Mutating a nanobody against a GIY-YIG protein

The target is a GIY-YIG domain-containing protein from Actinomycetes.

Target sequence: MTAPAGTVGTVYLIHFDRPYRHAAHYTGWTVDLDTRLAEHAAGRGARLLAVVQAAGIGWRLARTWPGTRSRERQIKKQGGASRFCPLCGVRPHAT

Starting nanobody, numbered sequentially along the chain: QVQLVESGGGLVQPGRSLRLSCAASGYTYGLGKMAWYRQAPGKQRELVASISILGRTDYADSVKGRFTISRDNGKNTVYLQMNSLKPEDTAVYYCNVRYTDYWGQGTQVTVSS

This is the structural model for those sequences.
Amino acid sequence: MTAPAGTVGTVYLIHFDRPYRHAAHYTGWTVDLDTRLAEHAAGRGARLLAVVQAAGIGWRLARTWPGTRSRERQIKKQGGASRFCPLCGVRPHAT
Amino acid sequence: QVQLVESGGGLVQPGRSLRLSCAASGYTYGLGKMAWYRQAPGKQRELVASISILGRTDYADSVKGRFTISRDNGKNTVYLQMNSLKPEDTAVYYCNVRYTDYWGQGTQVTVSS
């Protein structure tokens, strides 16, 4: 069984500086984002990010939402993360 | 590969203000918690302020109420607004990405009448 579904943490979106094969983003969930980012930078805790780093591809935190693991799964299931990513094509409105 | 460049230091009179900037270039991995440290001659380097990726801040007691740390994640830049400067604030100020070996070269702040 996973952690209780009502545990509120941070859903986060990572943007890859270049696509790796068909992937341009990683979505995760954590209760401590600063620590989790350090784990990712060390190549731990996410196979996709470890492979992306081994390929010499940089990455950065693009977006966060408060939420549960259920919200993380919903965002992953939707696909099309570039629509939610401010780094992929959302320019500041020139207005 | 990350280069941190501090700027904004200088010589100022007590009671005046300075704003430090730390810009990251050549960045490859997510910038998490960032911090400003300072080191005065003959003293150990000390943490001045830190800011998490989500904006939570912490300050050394000696600067609370006078210094404000902020960040612009779109520019990979962190700032330190230093108000009501005192002679004891004189130091070289360094920028750091916490949990990494990424440090800037430092910028000198001198507060003298």

All structures and mutation effects described here come from computation, not from experiment.

Q: What does G30R, in CDR1, do to the starting design?

A: It is predicted to weaken binding. The binder's Gly30 forms a main-chain hydrogen bond with the target's Trp59, but the mutant cannot be placed reliably on the target. A long, charged arginine may not fit so close to the target's strand.

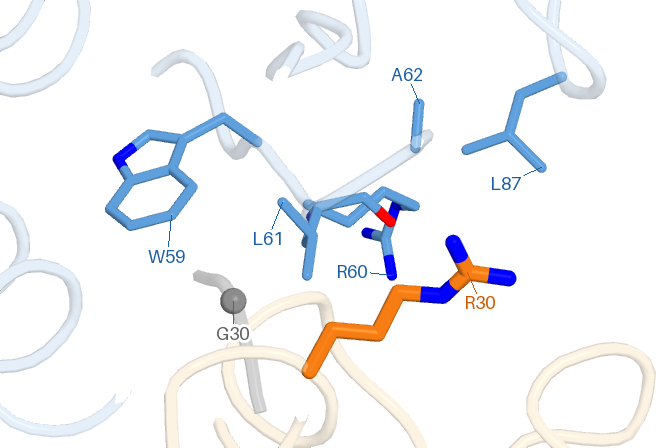
G30R overlaid on the earlier pose near target Trp59, Arg60 and Leu61, with the old side chain gray, the new one orange and the target blue. Only one of the repeated predictions is pictured each time, with dashes for its possible hydrogen bonds; the description keeps to bonds found in a majority of the models.

Q: How does I53L, in CDR2, compare with the starting design?

A: Computed binding goes down. The binder's Ile53 rests against target Leu33, Leu37 and Leu61, and its backbone hydrogen-bonds to target Asp34. With leucine, the binding position becomes uncertain. Both side chains are hydrophobic, so the different branching is a likely cause.

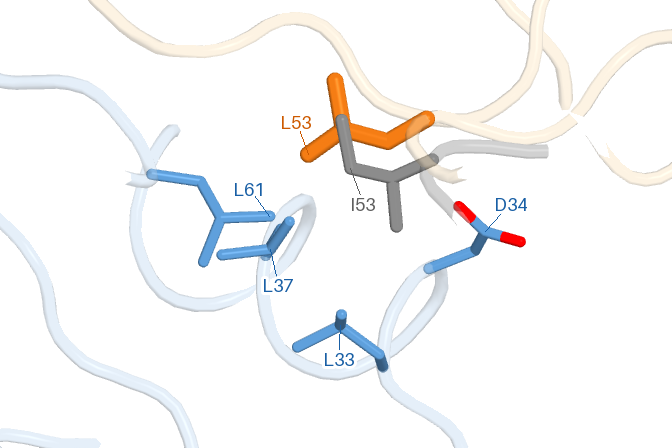
I53L beside target Leu33, Asp34, Leu37 and Leu61.

Q: What happens with Y29F + G30N + K33Y + I53L?

A: This mutant is inferior by the score, and the starting design remains the baseline. The mutations alter the binder's Tyr29, which contacts target Gln53, Gly58 and Trp59, and its Lys33, which contacts target Asp34, along with positions 30 and 53. No dependable complex emerges. I53L is unfavorable alone, but the other effects cannot be separated.

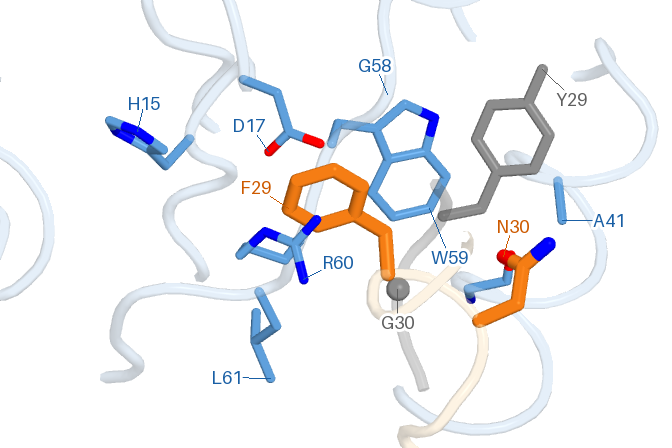
Y29F + G30N overlaid on the earlier pose near target Leu37, Ala41, Gly58, Trp59 and Leu61.

Q: What is the effect of G30S?

A: It brings a large predicted gain and becomes the baseline. The binder's Ser30 keeps glycine's main-chain bond to target Trp59 and now fits against Trp59, Arg60 and Leu61. Its hydroxyl also hydrogen-bonds to the backbone of Leu61. Serine seems small enough for the space while offering a partner to a polar group on the strand.

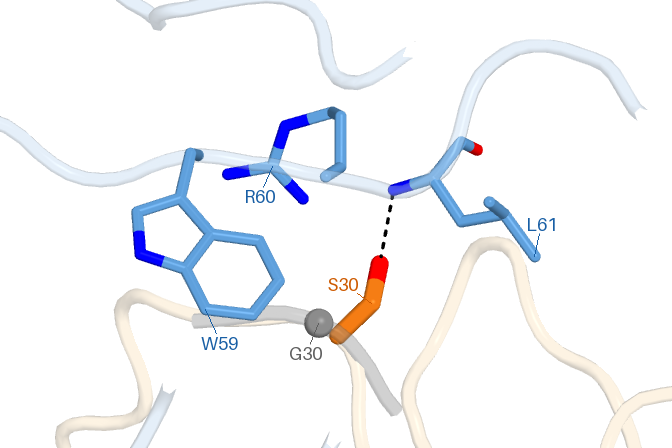
G30S beside target Trp59, Arg60 and Leu61.

Q: How does S30V fare on this baseline?

A: The mutation is predicted to impair binding. The binder's Val30 touches the same target residues and retains the bond to Trp59. Lacking a hydroxyl, however, it loses the hydrogen bond to target Leu61, which suggests that this bond supplies part of serine's advantage.

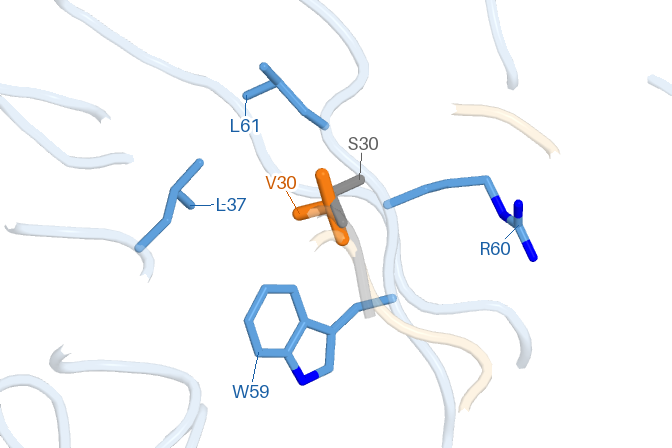
S30V beside target Leu37, Trp59, Arg60 and Leu61.

Q: What does Y29W do?

A: Computed binding stays about level, so the baseline is kept. The binder's Tyr29 now lies against target Ala41, Gln53, Gly58 and Trp59. Tryptophan holds these contacts except the one with Gly58. Either aromatic side chain appears able to cover this surface.

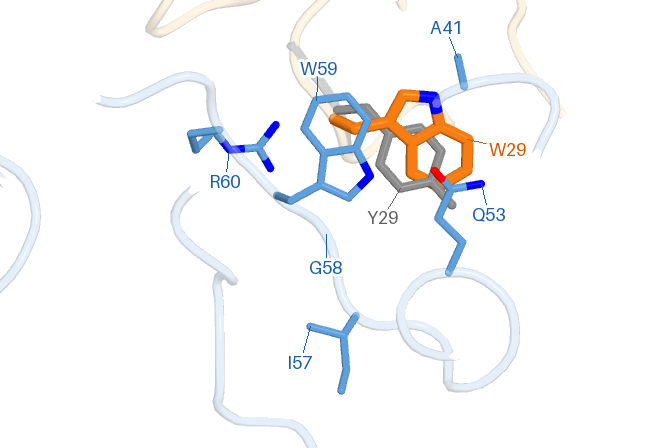
Y29W beside target Ala41, Gln53, Gly58 and Trp59.

Q: What follows from Y27V, also in CDR1?

A: It is predicted to strengthen binding and is carried forward. Neither tyrosine nor valine at binder position 27 touches the target consistently. Nearby, the binder's Tyr29 loses contact with target Gly58, and its Ser30 sits less snugly against target Leu61. These contacts do not explain the gain, though an effect on loop shape is possible.

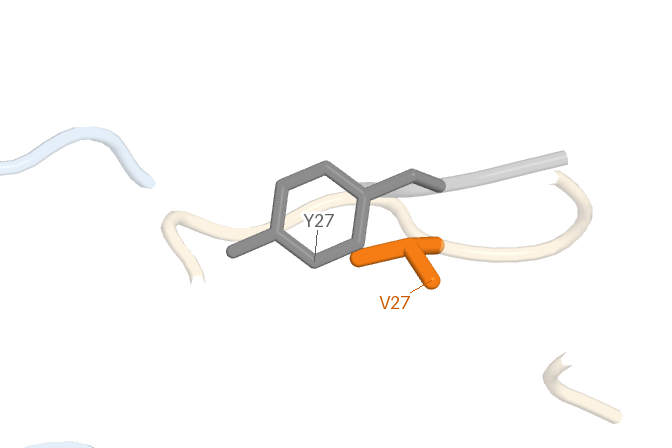
Y27V, with no target residue near enough to draw.

Q: How does I53V compare with the updated baseline?

A: Predicted binding is essentially unchanged, and the baseline stands. Like isoleucine, the binder's Val53 meets target Leu33, Leu37 and Leu61 and bonds through its backbone to Asp34. The binder's Ser30 also regains close contact with Leu61. Valine and isoleucine both branch at the first side-chain carbon, which may be why they suit this patch better than leucine.

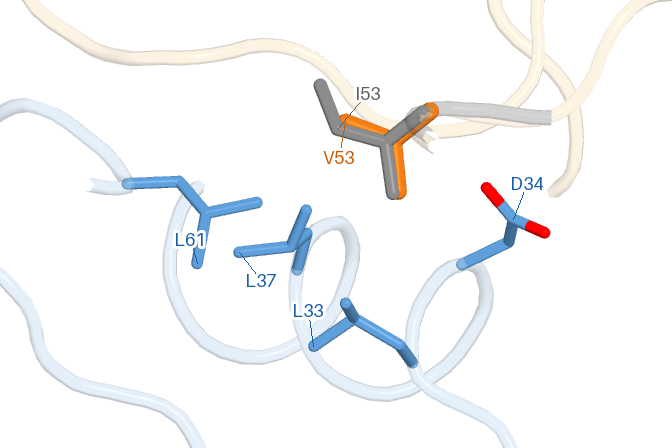
I53V beside target Leu33, Asp34, Leu37 and Leu61.

Q: What does Y29W do with Val27 in place?

A: Computed binding again holds roughly steady, and the mutation is not adopted. The binder's Trp29 keeps tyrosine's contacts with target Ala41 and Trp59 but gives up Gln53, which therefore seems dispensable.

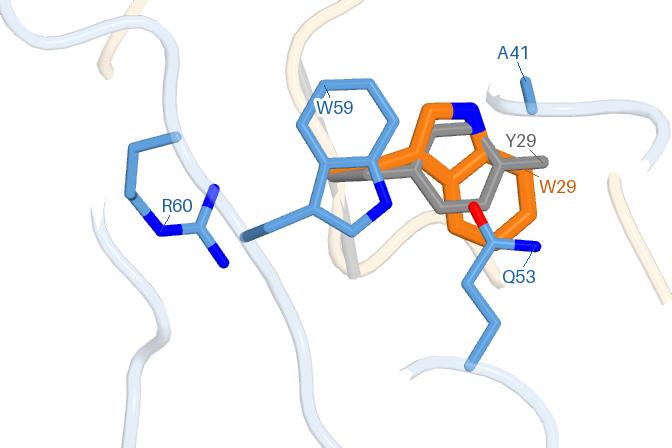
Y29W beside target Ala41, Gln53, Trp59 and Arg60.

Q: What is the result of Y29W + L31I + I53V + Y99F?

A: Computed binding goes up, making this mutant the baseline. The binder's Trp29 and Val53 make the same contacts as in their single mutants, and Ser30 again closes in on target Leu61. Binder Ile31 only grazes target Leu37, as leucine does. In CDR3, Phe99 lies against target Asp34 and Thr35 just as tyrosine does, so those contacts need no hydroxyl. Y29W and I53V are each about neutral alone, so the gain may come from L31I, Y99F or the combination. The contacts do not settle which.

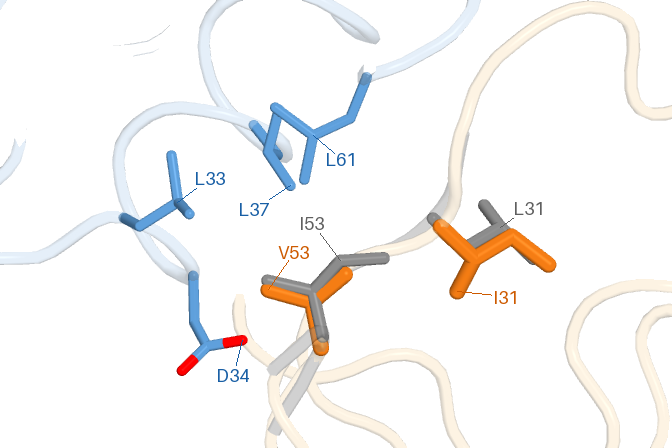
I53V + L31I beside target Leu33, Asp34, Leu37 and Leu61.

Q: What happens with T28D?

A: The result is a large predicted loss. In the baseline, the backbone of the binder's Thr28 hydrogen-bonds to target Trp59 and Arg60. With aspartate, the nanobody has no well-defined place on the target. Despite the nearby positive arginine, aspartate may disturb the backbone pairing, since it generally favors an extended strand less than threonine does.

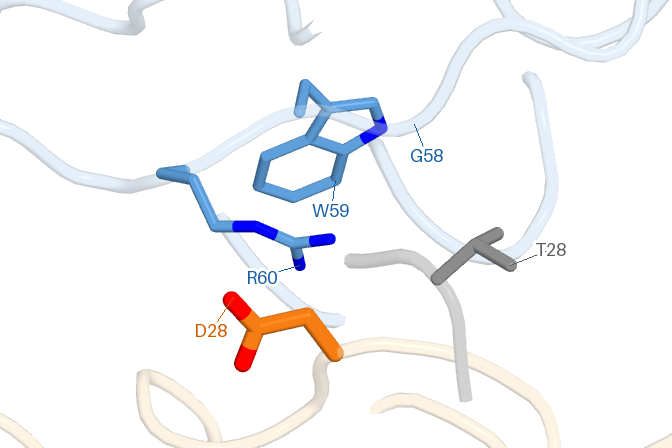
T28D overlaid on the earlier pose near target Gly58, Trp59 and Arg60.

Q: How does G32L fare?

A: It is predicted to weaken binding. The binder's Gly32 just brushes target Asp34 and Leu37, whereas leucine presses against Leu37 and Ala38. Binder Trp29 also gains a backbone hydrogen bond to target Arg60. However, binder Ser30 loses its close fit with target Trp59 and Leu61, and binder Lys33 loses its backbone bond to target Asp34. The added bulk apparently shifts the loop at the expense of more useful contacts.

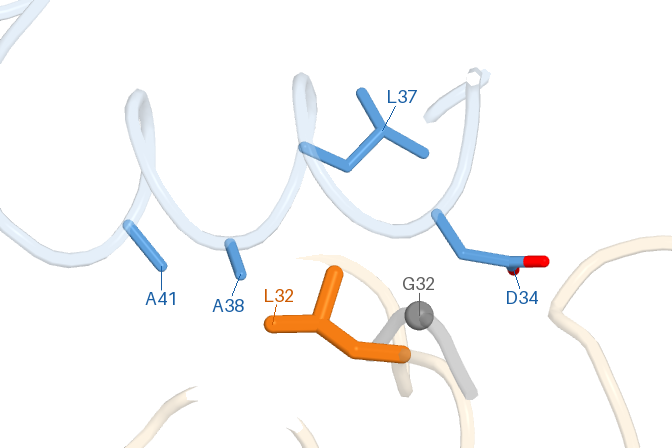
G32L beside target Asp34, Leu37, Ala38 and Ala41.

Q: What does W29Y + K33Y + L54Y + F99Y do?

A: Computed binding goes down sharply, and the nanobody adopts a different pose. Binder position 29 keeps target Trp59 but trades Ala41 for Leu37. Position 33 leaves target Asp34 for Pro86 and Leu87. Position 54 leaves target Leu33 and hydrogen-bonds to His15 and Asp17. Position 99 moves from target Asp34 and Thr35 to Arg63 and Pro86, with a main-chain bond to Thr64.

These new contacts seem a poor exchange for the grip on the helix. Tyrosine at 29 and 99 is compatible with the original pose in earlier designs, so K33Y and L54Y are the likelier causes, though neither is tested alone.

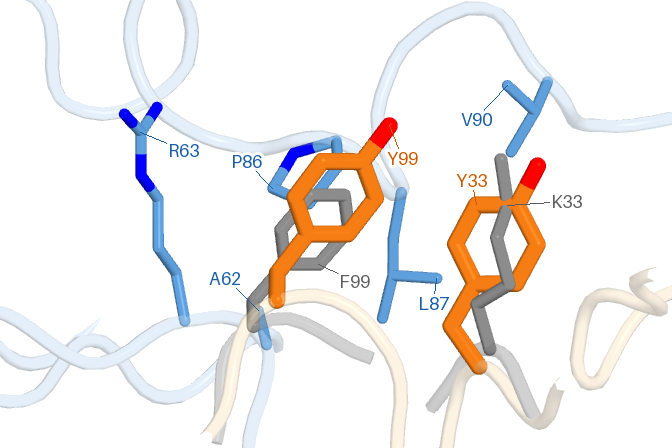
F99Y + K33Y, with the old binder overlaid on the new pose, near target Arg63, Pro86 and Leu87.

Q: What is the effect of S30G on the current baseline?

A: This mutation is predicted to impair binding. The binder's Gly30 preserves the main-chain bond to target Trp59, but loses serine's fit against Trp59, Arg60 and Leu61 and its hydrogen bond to Leu61. The serine side chain thus appears to matter in this background too.

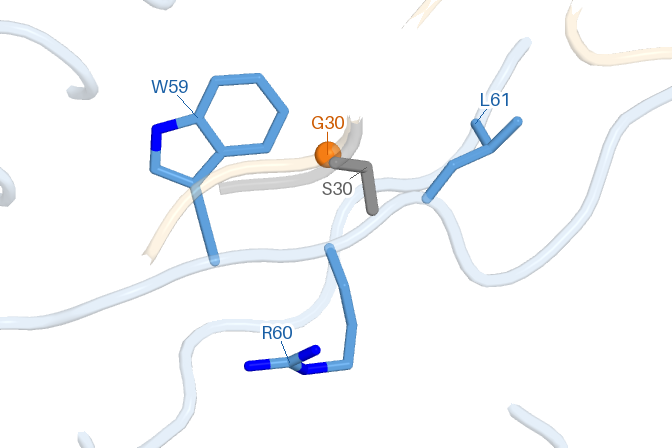
S30G beside target Trp59, Arg60 and Leu61.

Q: How does S30R + G32A + R56Y + F99I compare?

A: It is far inferior by the score, and its placement on the target is unreliable. The mutant replaces the binder's Ser30 at the target strand, Gly32 and Phe99 at the helix, and Arg56, which has no lasting target contact. Arginine at 30 is also unfavorable in the starting design, making it a plausible contributor, but the blame cannot be divided.

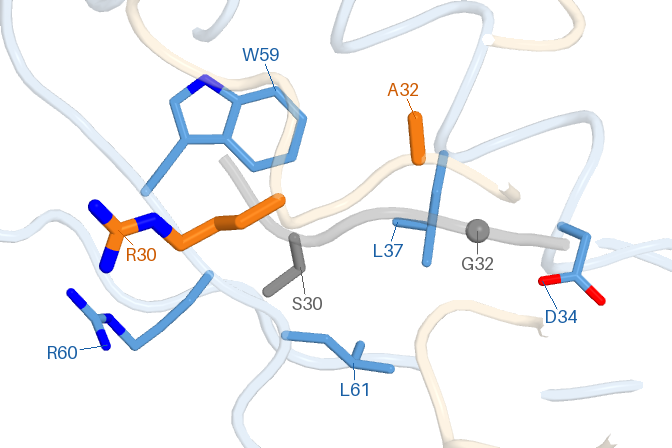
S30R + G32A beside target Asp34, Leu37, Trp59, Arg60 and Leu61.

Q: What happens with G32Y + S52T + V53P + L54F?

A: There is a large predicted loss, with no trustworthy binding position. In the baseline, the binder's Gly32 and Ser52 skim target Asp34, Val53 covers the leucine patch, and Leu54 touches target Leu33. Tyrosine may crowd position 32, and proline lacks the backbone NH that could bond to Asp34. Neither explanation is tested separately.

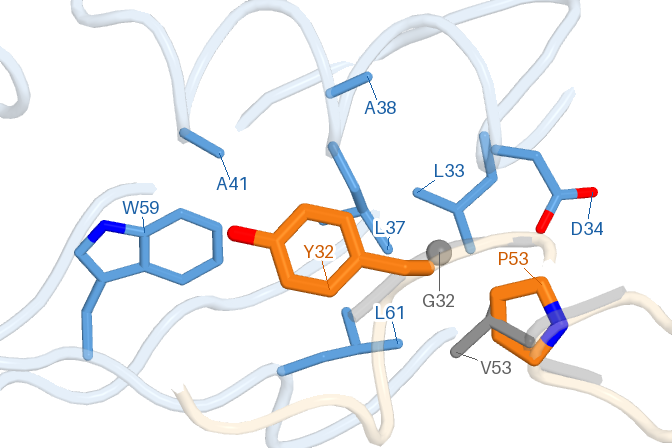
G32Y + V53P overlaid on the earlier pose near target Leu33, Asp34, Leu37 and Leu61.

The best design overall carries Y27V + Y29W + G30S + L31I + I53V + Y99F. It is far superior to the start by the score, and its interface is predicted with confidence.

Final sequence: QVQLVESGGGLVQPGRSLRLSCAASGVTWSIGKMAWYRQAPGKQRELVASISVLGRTDYADSVKGRFTISRDNGKNTVYLQMNSLKPEDTAVYYCNVRFTDYWGQGTQVTVSS

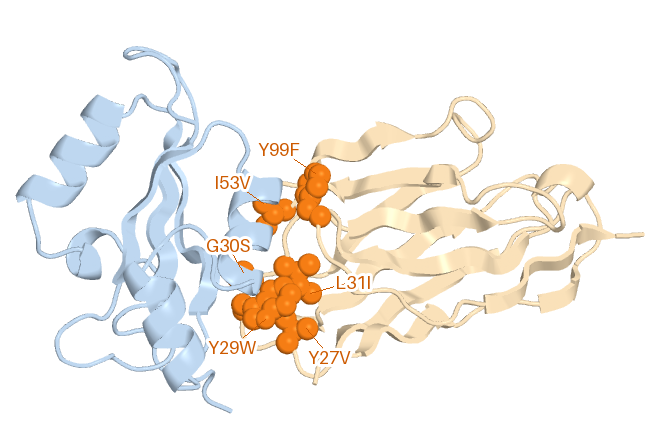
The final complex, with the target pale blue, the binder pale orange and the side chains that differ from the start as orange spheres.

Along the target's Trp59 to Leu61 strand, the predictions favor backbone pairing through binder Thr28 and Ser30, with the small serine adding a hydrogen bond to Leu61. Between them, binder position 29 can be tyrosine or tryptophan, covering target Ala41 and Trp59. Valine is preferred to tyrosine at binder position 27, outside the contact area.

At the target's helix, the predictions favor isoleucine or valine at binder position 53, against Leu33, Leu37 and the strand's Leu61, with binder Leu54 beside Leu33. The backbones of binder residues 33 and 53 bond to target Asp34, while an aromatic ring at binder position 99 covers Asp34 and Thr35.

The predictions argue against aspartate at binder position 28, glycine, valine or arginine at 30, bulk at 32, and leucine at 53. Tyrosine at 33, aromatic rings at 54 and proline at 53 also call for caution, although they appear only in combined mutants.